The target is a helix-turn-helix domain-containing protein from Actinomycetota.

Target sequence: MRVHEVARALASETRLTILELLREPSKRLASQREGDLGEAGACVSLIAATVGISQPTATRHLDILRAAGLITTERIGQRTFHRRNEAGIAEAQVILGQV

Starting minibinder, 84 residues: VKKRRRNLSIKAALKAITRIFRKMYPVRIDDDADDDDDDDDDEMAEVAFAMIDLVRNGGDSSALARFFLRLFISLLKLFLNDDD

In silico complex, binder last:
């Protein structure tokens, strides 16, 4: 029922890369600041720098992923963190398998 | 290392399928040339949508689109698969 939304959200080399790096953020993002909660995810500036795109561009991709339910967002103080929504990713795999 | 190289190959294959499909089905997709340097991402998404649309609505001409869509979906599933 949501196959168009799932396919559009995943049909992007950049968005696939974002999902991949969010799987192991401490390894991929080279975060040396473990004072932040690694379980909370990554902020947009770190994602943009790691992928090599601008922050507005990264925000657009993250909005698409969030709208498809593939990531969740949490505001902690003045910072916004993005992390994988593993339940949403599992649902996407089921939806893709029905096509 | 092997997982990372596999994922790079999957991304390359997705782009190749997109380009091949576009050549075979001259589907007109939005000409919104935004200032973003990731135009290939926009092309991939629009082609994926076109493949799904053709499979759902395309009647006799959908068989090749169905093949490409199944291949595209299989690669996405492989990319999302967490090989524990």
């Amino acid at each position: 029922m949501r196959v168009h939304e799932v396919a559009r959200a995943l049909a992007s080399e950049t968005r696939l890369t974002i999902l991949e790096l969010l799987r192991e953020p401490s390894k991929r993002l080279a975060s040396q600041r473990e004072g932040d909660l690694g379980e909370a995810g990554a902020c947009v500036s770190l994602i943009a720098a790691t992928v090599g795109i601008s922050q507005p561009t990264a925000t657009r991709h993250l909005d698409i992923l969030r709208a498809a339910g593939l990531i969740t967002t949490e505001r902690i103080g003045q910072r916004t963190f993005h992390r994988r929504n593993e339940a949403g990713i599992a649902e996407a795999q089921v939806i893709l398998g029905q096509v | 290392v092997k997982k990372r190289r596999r994922n790079l190959s999957i991304k390359a294959a997705l782009k190749a399928i997109t380009r091949i499909f576009r050549k075979m089905y001259p589907v007109r997709i939005d000409d919104d040339a935004d200032d973003d340097d990731d135009d290939d991402d926009d092309e991939m998404a629009e082609v994926a949508f076109a493949m799904i649309d053709l499979v759902r609505n395309g009647g006799d001409s959908s068989a090749l689109a169905r093949f490409f869509l199944r291949l595209f979906i299989s690669l996405l599933k492989l990319f999302l698969n967490d090989d524990d």

The site is mostly helical, with nonpolar target residues such as L10, A11, L16 and L96 alongside charged ones such as E13, E20 and R23. All structures and outcomes here are computed rather than measured, and real binding may differ. Each step edits the binder's working design, the best so far.

## Step 1: K3R+R56Q

K3, in helix 1, lies near target R23, while R56, in helix 2, hydrogen-bonds to target H4. The edits are predicted to help binding and are carried forward. Q56 preserves the hydrogen bond and R3 now rests against target R23; either that packing or the charge removed at 56 may contribute.

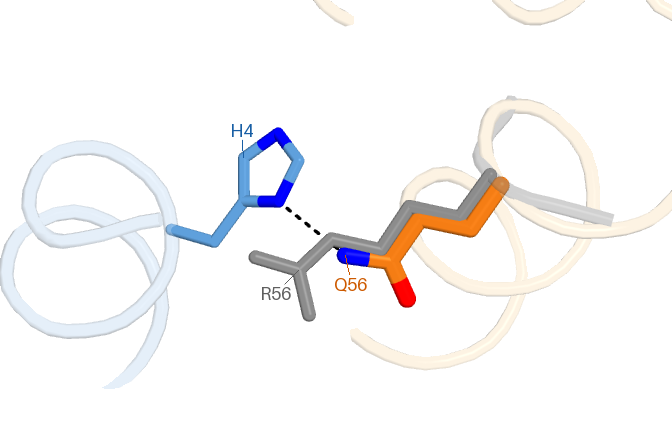
R56Q beside target H4, with the old binder superposed on the new pose (old side chain gray, new orange, target blue). Dashes in these pictures mark polar contacts in a single prediction; some don't hold up in repeat predictions, and the text doesn't count them.

## Step 2: L80T

L80, in helix 3, packs against target L10 and Q93. The predicted verdict on L80T is greatly reduced binding, and it is discarded. Threonine retains both neighbours and adds a hydrogen bond to Q93, which apparently cannot replace leucine's nonpolar bulk.

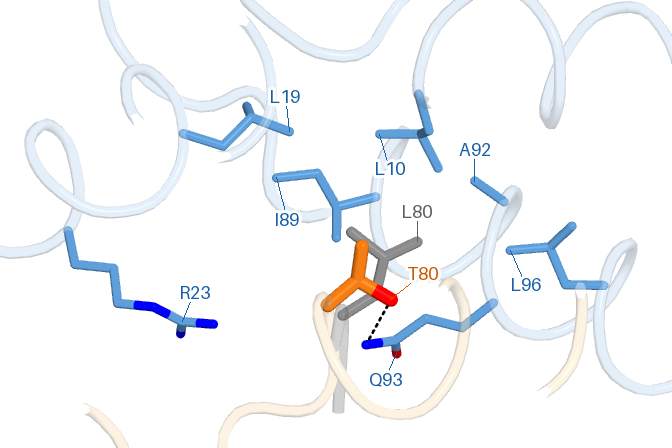
L80T among target L10, I89, Q93 and their neighbours.

## Step 3: R3D+R4D

R3 touches target R23, and R4 forms a salt bridge with target E24. Put simply, the variant is expected to stick just as before, and is not retained. Both aspartates only graze the target, suggesting that these charges matter little.

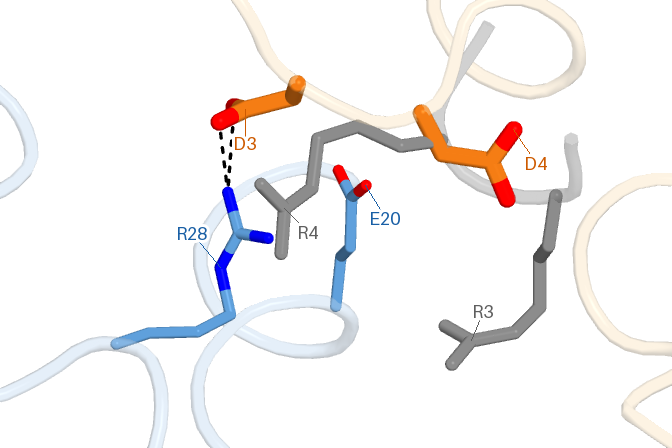
R3D+R4D near target E20 and R28, with the old binder superposed on the new pose.

## Step 4: L76V+L80Q

In helix 3, L76 contacts target A7, L10 and L16, and L80 shares L10. Carrying these edits, the modelled complex appears far less stable than with the working design, which stands. No reliable pose emerges, plausibly because nonpolar surface is lost at both positions.

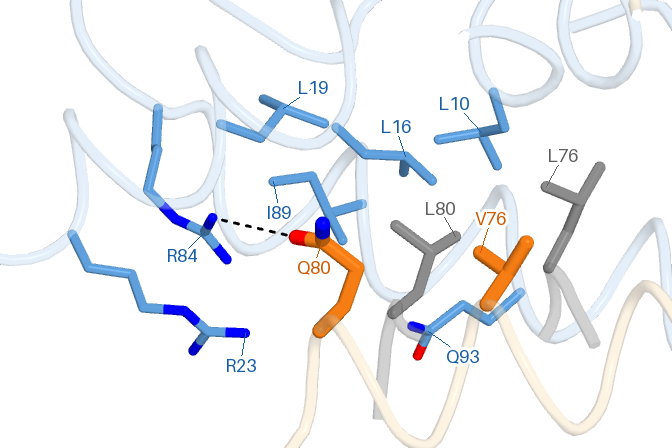
L76V+L80Q with target residues including L10, L16 and Q93.

## Step 5: K77R+L80P

K77 lies against target L96 and G97, one helical turn from binder L80. With these edits, the predicted hold loosens sharply, and they are dropped. The binder cannot be placed with confidence. Proline may distort the helix while removing leucine's packing, although its effect is not isolated.

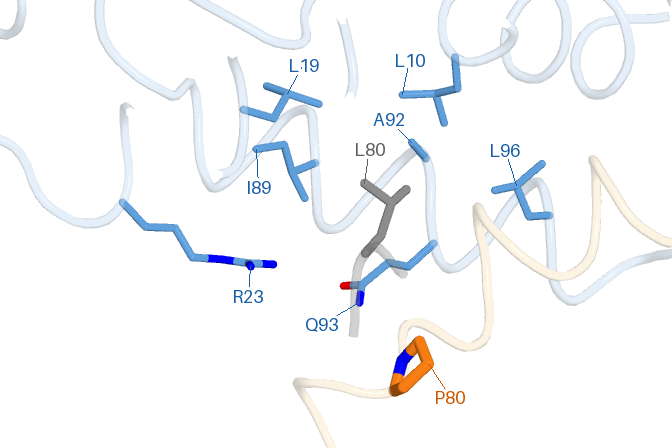
L80P superposed on the earlier pose, near target L10, I89 and Q93.

## Step 6: L69H

L69, in helix 3, only brushes target H4. The edit is predicted to leave binding much the same and is not kept. Histidine skims target V99, consistent with a tolerant, peripheral position.

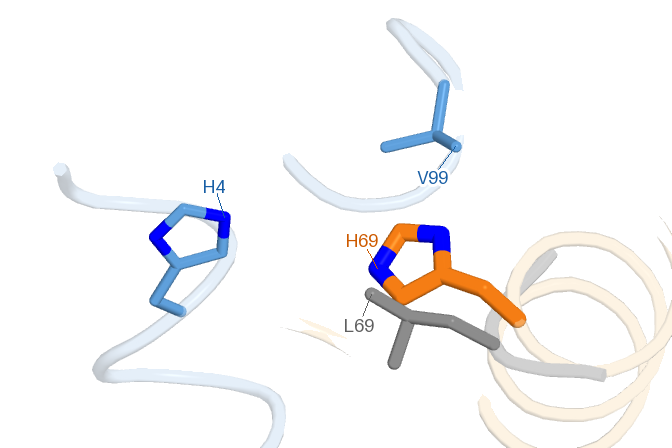
L69H with target H4 and V99.

## Step 7: D39P+K77N

D39, in helix 2, has no persistent partner, whereas K77 touches target L96 and G97. The computed verdict is essentially unchanged binding, so the working design stays. P39 remains unengaged and N77 meets target Q93 and L96, suggesting that lysine's charge is dispensable here.

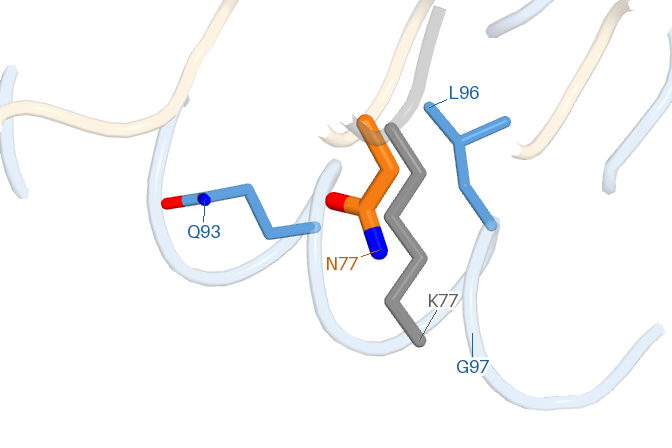
K77N with target Q93, L96 and G97.

## Step 8: K11N+F79Y

K11, in helix 1, touches target E13 and L16 and hydrogen-bonds to T17; F79, in helix 3, covers target L16 and E20. The variant is expected to stick less tightly and is set aside. Y79 adds a hydrogen bond to the target's L16 backbone, but N11 retains only E13. Its shorter reach may be the cost, though tyrosine could also contribute.

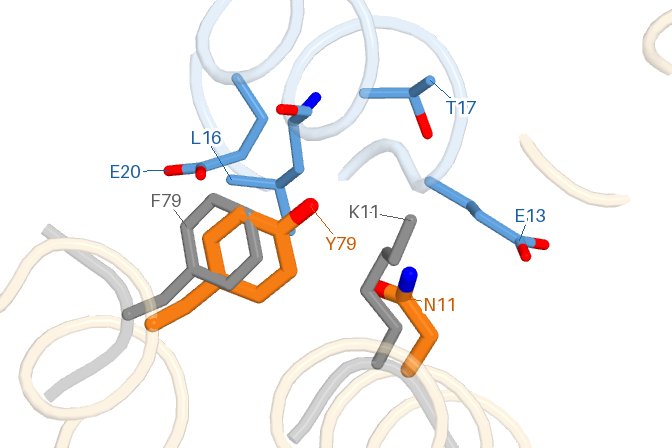
K11N+F79Y with target E13, L16, T17 and E20.

## Step 9: F49I

F49, in helix 2, leans on target R8. Carrying F49I, the modelled complex appears more stable, and this becomes the working design. I49 reaches both target H4 and R8, while binder A45, I52 and D53 gain contacts with target R8, V3 and H4, respectively. The smaller side chain probably lets the helix settle closer.

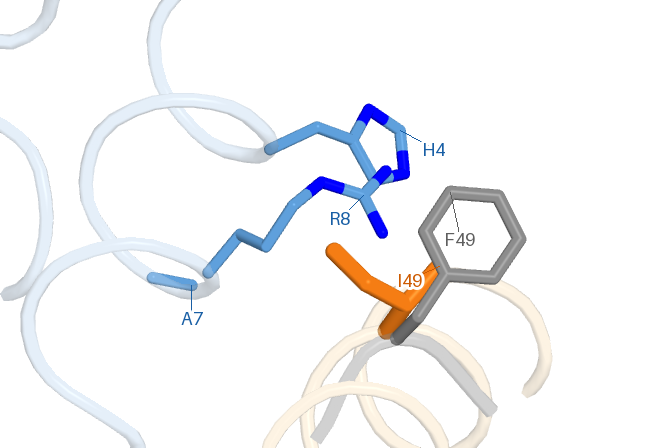
F49I near target H4, A7 and R8, with the old binder superposed on the new pose.

## Step 10: Y25F+D82A

Both positions are in loops: Y25 has no lasting target contact, and D82 forms a salt bridge with target R23. The predicted hold is about the same, and neither edit is kept. A82 hydrogen-bonds to R23 through its backbone and binder R3 pairs with target E20, perhaps offsetting the lost bridge.

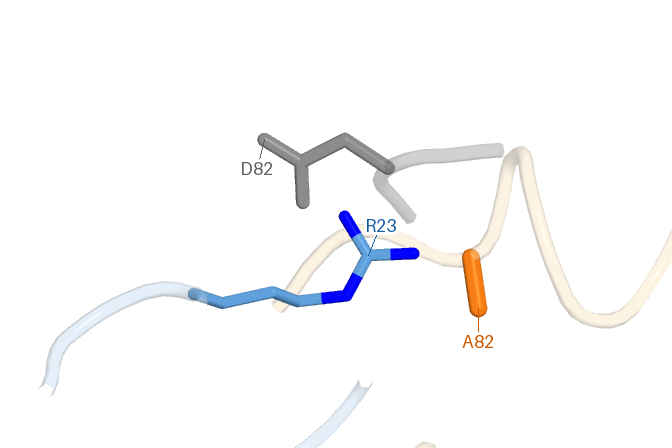
D82A beside target R23.

## Step 11: A45L+R66L

A45, in helix 2, touches target R8 and shares a backbone hydrogen bond with target A11; R66, in helix 3, is unengaged. The pair is predicted to hurt binding and is rejected. L45 keeps R8 but loses the backbone bond, and binder I49 and I52 lose target H4 and V3, respectively. Added bulk may lift the helix away.

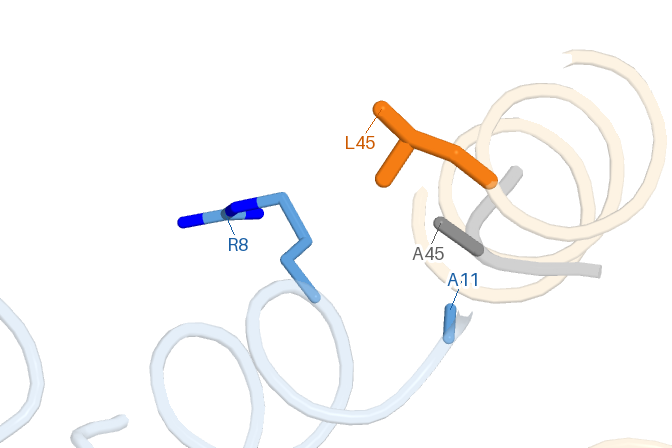
A45L with target R8 and A11.

## Step 12: R3A+M44I

R3 now lacks a steady partner, while M44, in helix 2, lies across target A11 and S12. The predicted verdict is reduced binding, so both edits are dropped. I44 touches only A11, and binder D82 loses its bridge to target R23. Branched isoleucine may fit less well than flexible methionine, although R3A could share responsibility.

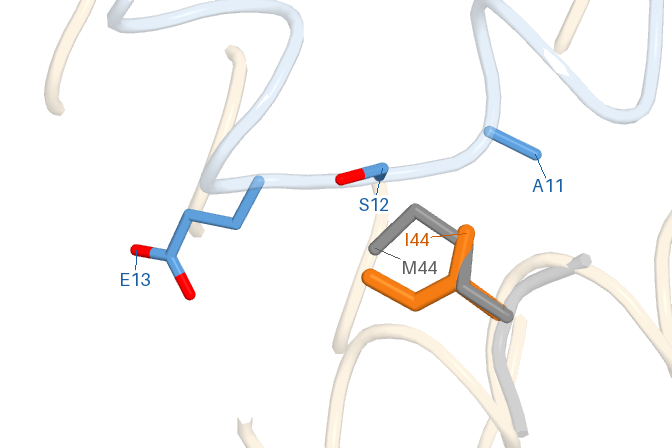
M44I with target A11, S12 and E13.

## Step 13: E46M+F72L

E46, in helix 2, has no stable contact; F72, in helix 3, rests on target A11. In short, the variant is expected to stick less tightly and is discarded. Neither new residue engages the target, and binder L76 loses target L16. Leucine may be too short to replace the ring.

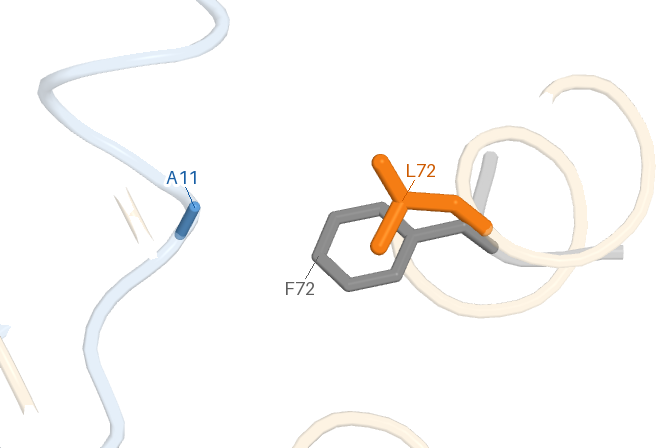
F72L beside target A11.

## Step 14: L80K

L80 now nestles among target L10, I89 and Q93. Carrying L80K, the modelled complex appears far less stable, leaving the working design in place. No dependable pose is found, plausibly because burying a charge among largely nonpolar neighbours is costly.

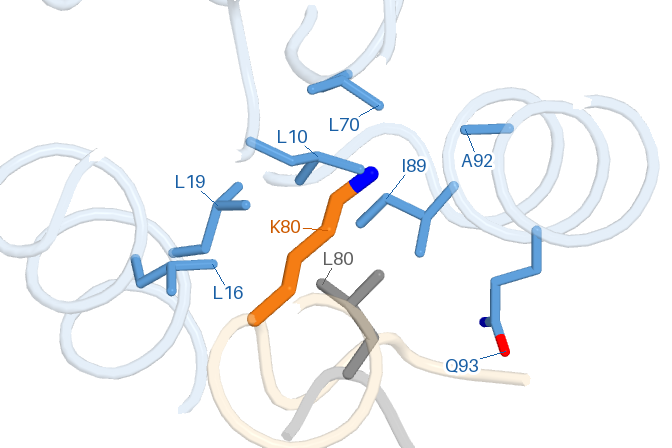
L80K superposed on the earlier pose, near target L10, I89 and Q93.

## Step 15: R4S+I49D

R4 grazes target E20, and I49 contacts target H4 and R8. With these edits, the predicted hold is roughly unchanged, and they are not adopted. S4 is unengaged, while D49 forms a salt bridge with target R8 that may compensate for lost packing along helix 2.

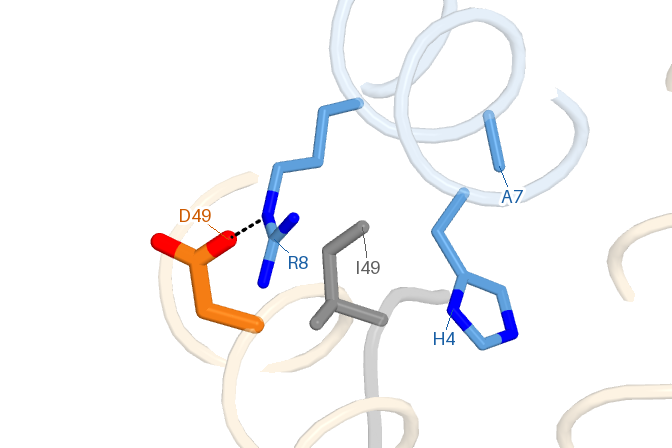
I49D with target H4, A7 and R8.

## Step 16: I49L+F72L

I49 sits against target H4 and R8, and F72 against target A11. The combination is predicted to hurt binding and is dropped. L49 keeps both partners, whereas L72 again loses A11. Together with step 13, this points to the missing ring, though F72L is never tested alone.

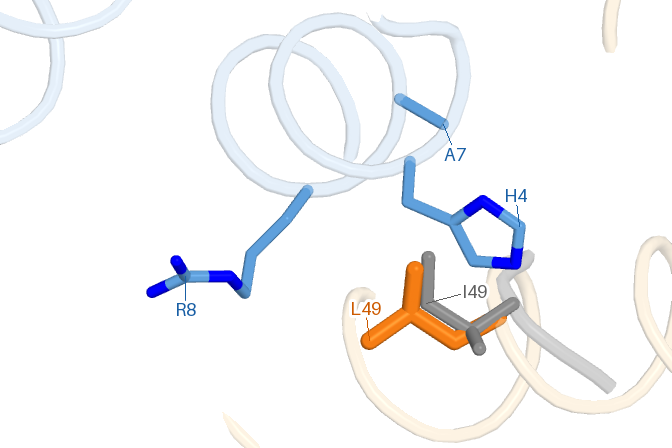
I49L with target H4, A7 and R8.

## Step 17: K11T+L80S

K11 hydrogen-bonds to target T17, and L80 contacts target L10, I89 and Q93. The computed verdict is greatly reduced binding, and the variant is rejected. T11 loses that hydrogen bond, and S80 keeps only a backbone bond to target R23. Lost leucine packing probably dominates, given the other edits at 80.

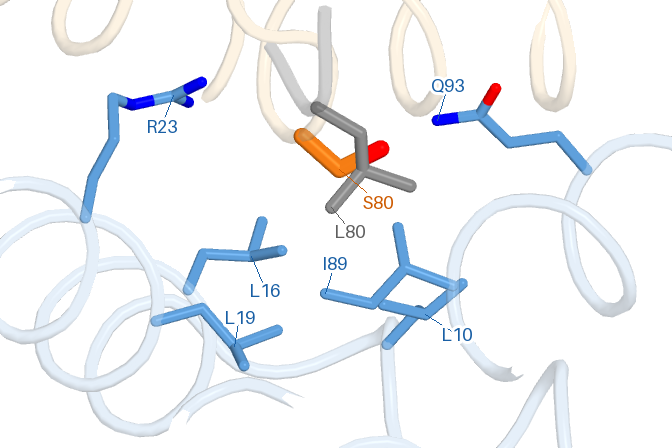
L80S among target L10, R23, I89, Q93 and their neighbours.

## Step 18: N7L+D37F

N7, in helix 1, hydrogen-bonds to target E20; D37, in helix 2, scarcely reaches target T57. The variant is expected to stick more tightly, and both edits are kept. L7 lies against E20 and binder R3 gains a salt bridge to it, but F37 finds no steady partner and binder K15 and D82 lose their bridges. These contacts do not clearly explain the gain.

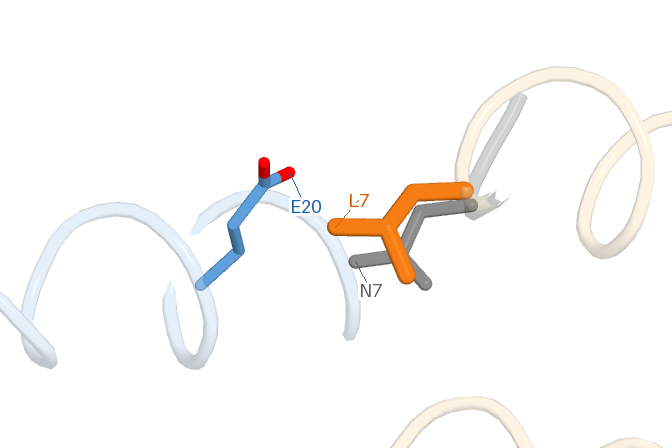
N7L beside target E20.

## The resulting design

The best design overall carries K3R+N7L+D37F+F49I+R56Q and is predicted to bind far better than the start, with a confidently modelled interface.

Final sequence: VKRRRRLLSIKAALKAITRIFRKMYPVRIDDDADDDFDDDDDEMAEVAIAMIDLVQNGGDSSALARFFLRLFISLLKLFLNDDD

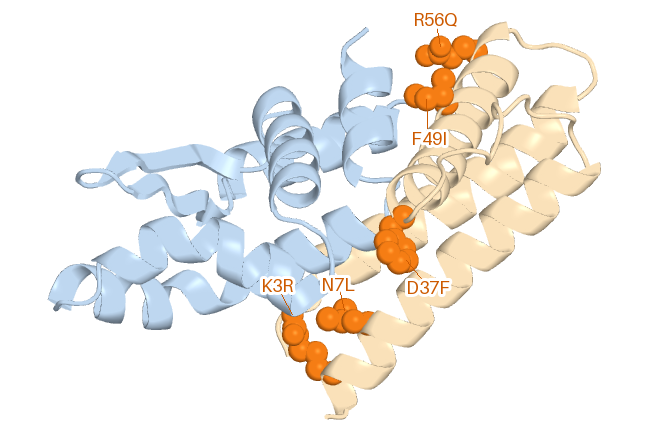
The final complex, with the target pale blue, the binder pale orange and side chains changed from the start as orange spheres.

The predictions favor, above all, a nonpolar face on binder helix 3. Leucine at 80 is central, since every variant with a polar, charged or proline replacement fares far worse. Leucine at 76 and phenylalanine at 72 and 79 also appear worth preserving, although that evidence comes from paired edits.

On helix 2, they favor isoleucine over phenylalanine at 49, facing target H4 and R8, where aspartate also seems tolerated. More tentatively, they favor small alanine at 45, flexible methionine at 44 and, on helix 1, a long lysine at 11 that reaches target T17. Binder D38 and D41 supply polar contacts but remain untested, while positions 4, 69, 77 and 82 appear permissive. The changes to avoid are those that crowd helix 2 where its backbone meets the target, or that exchange helix 3's nonpolar packing for hydrogen bonds or charge.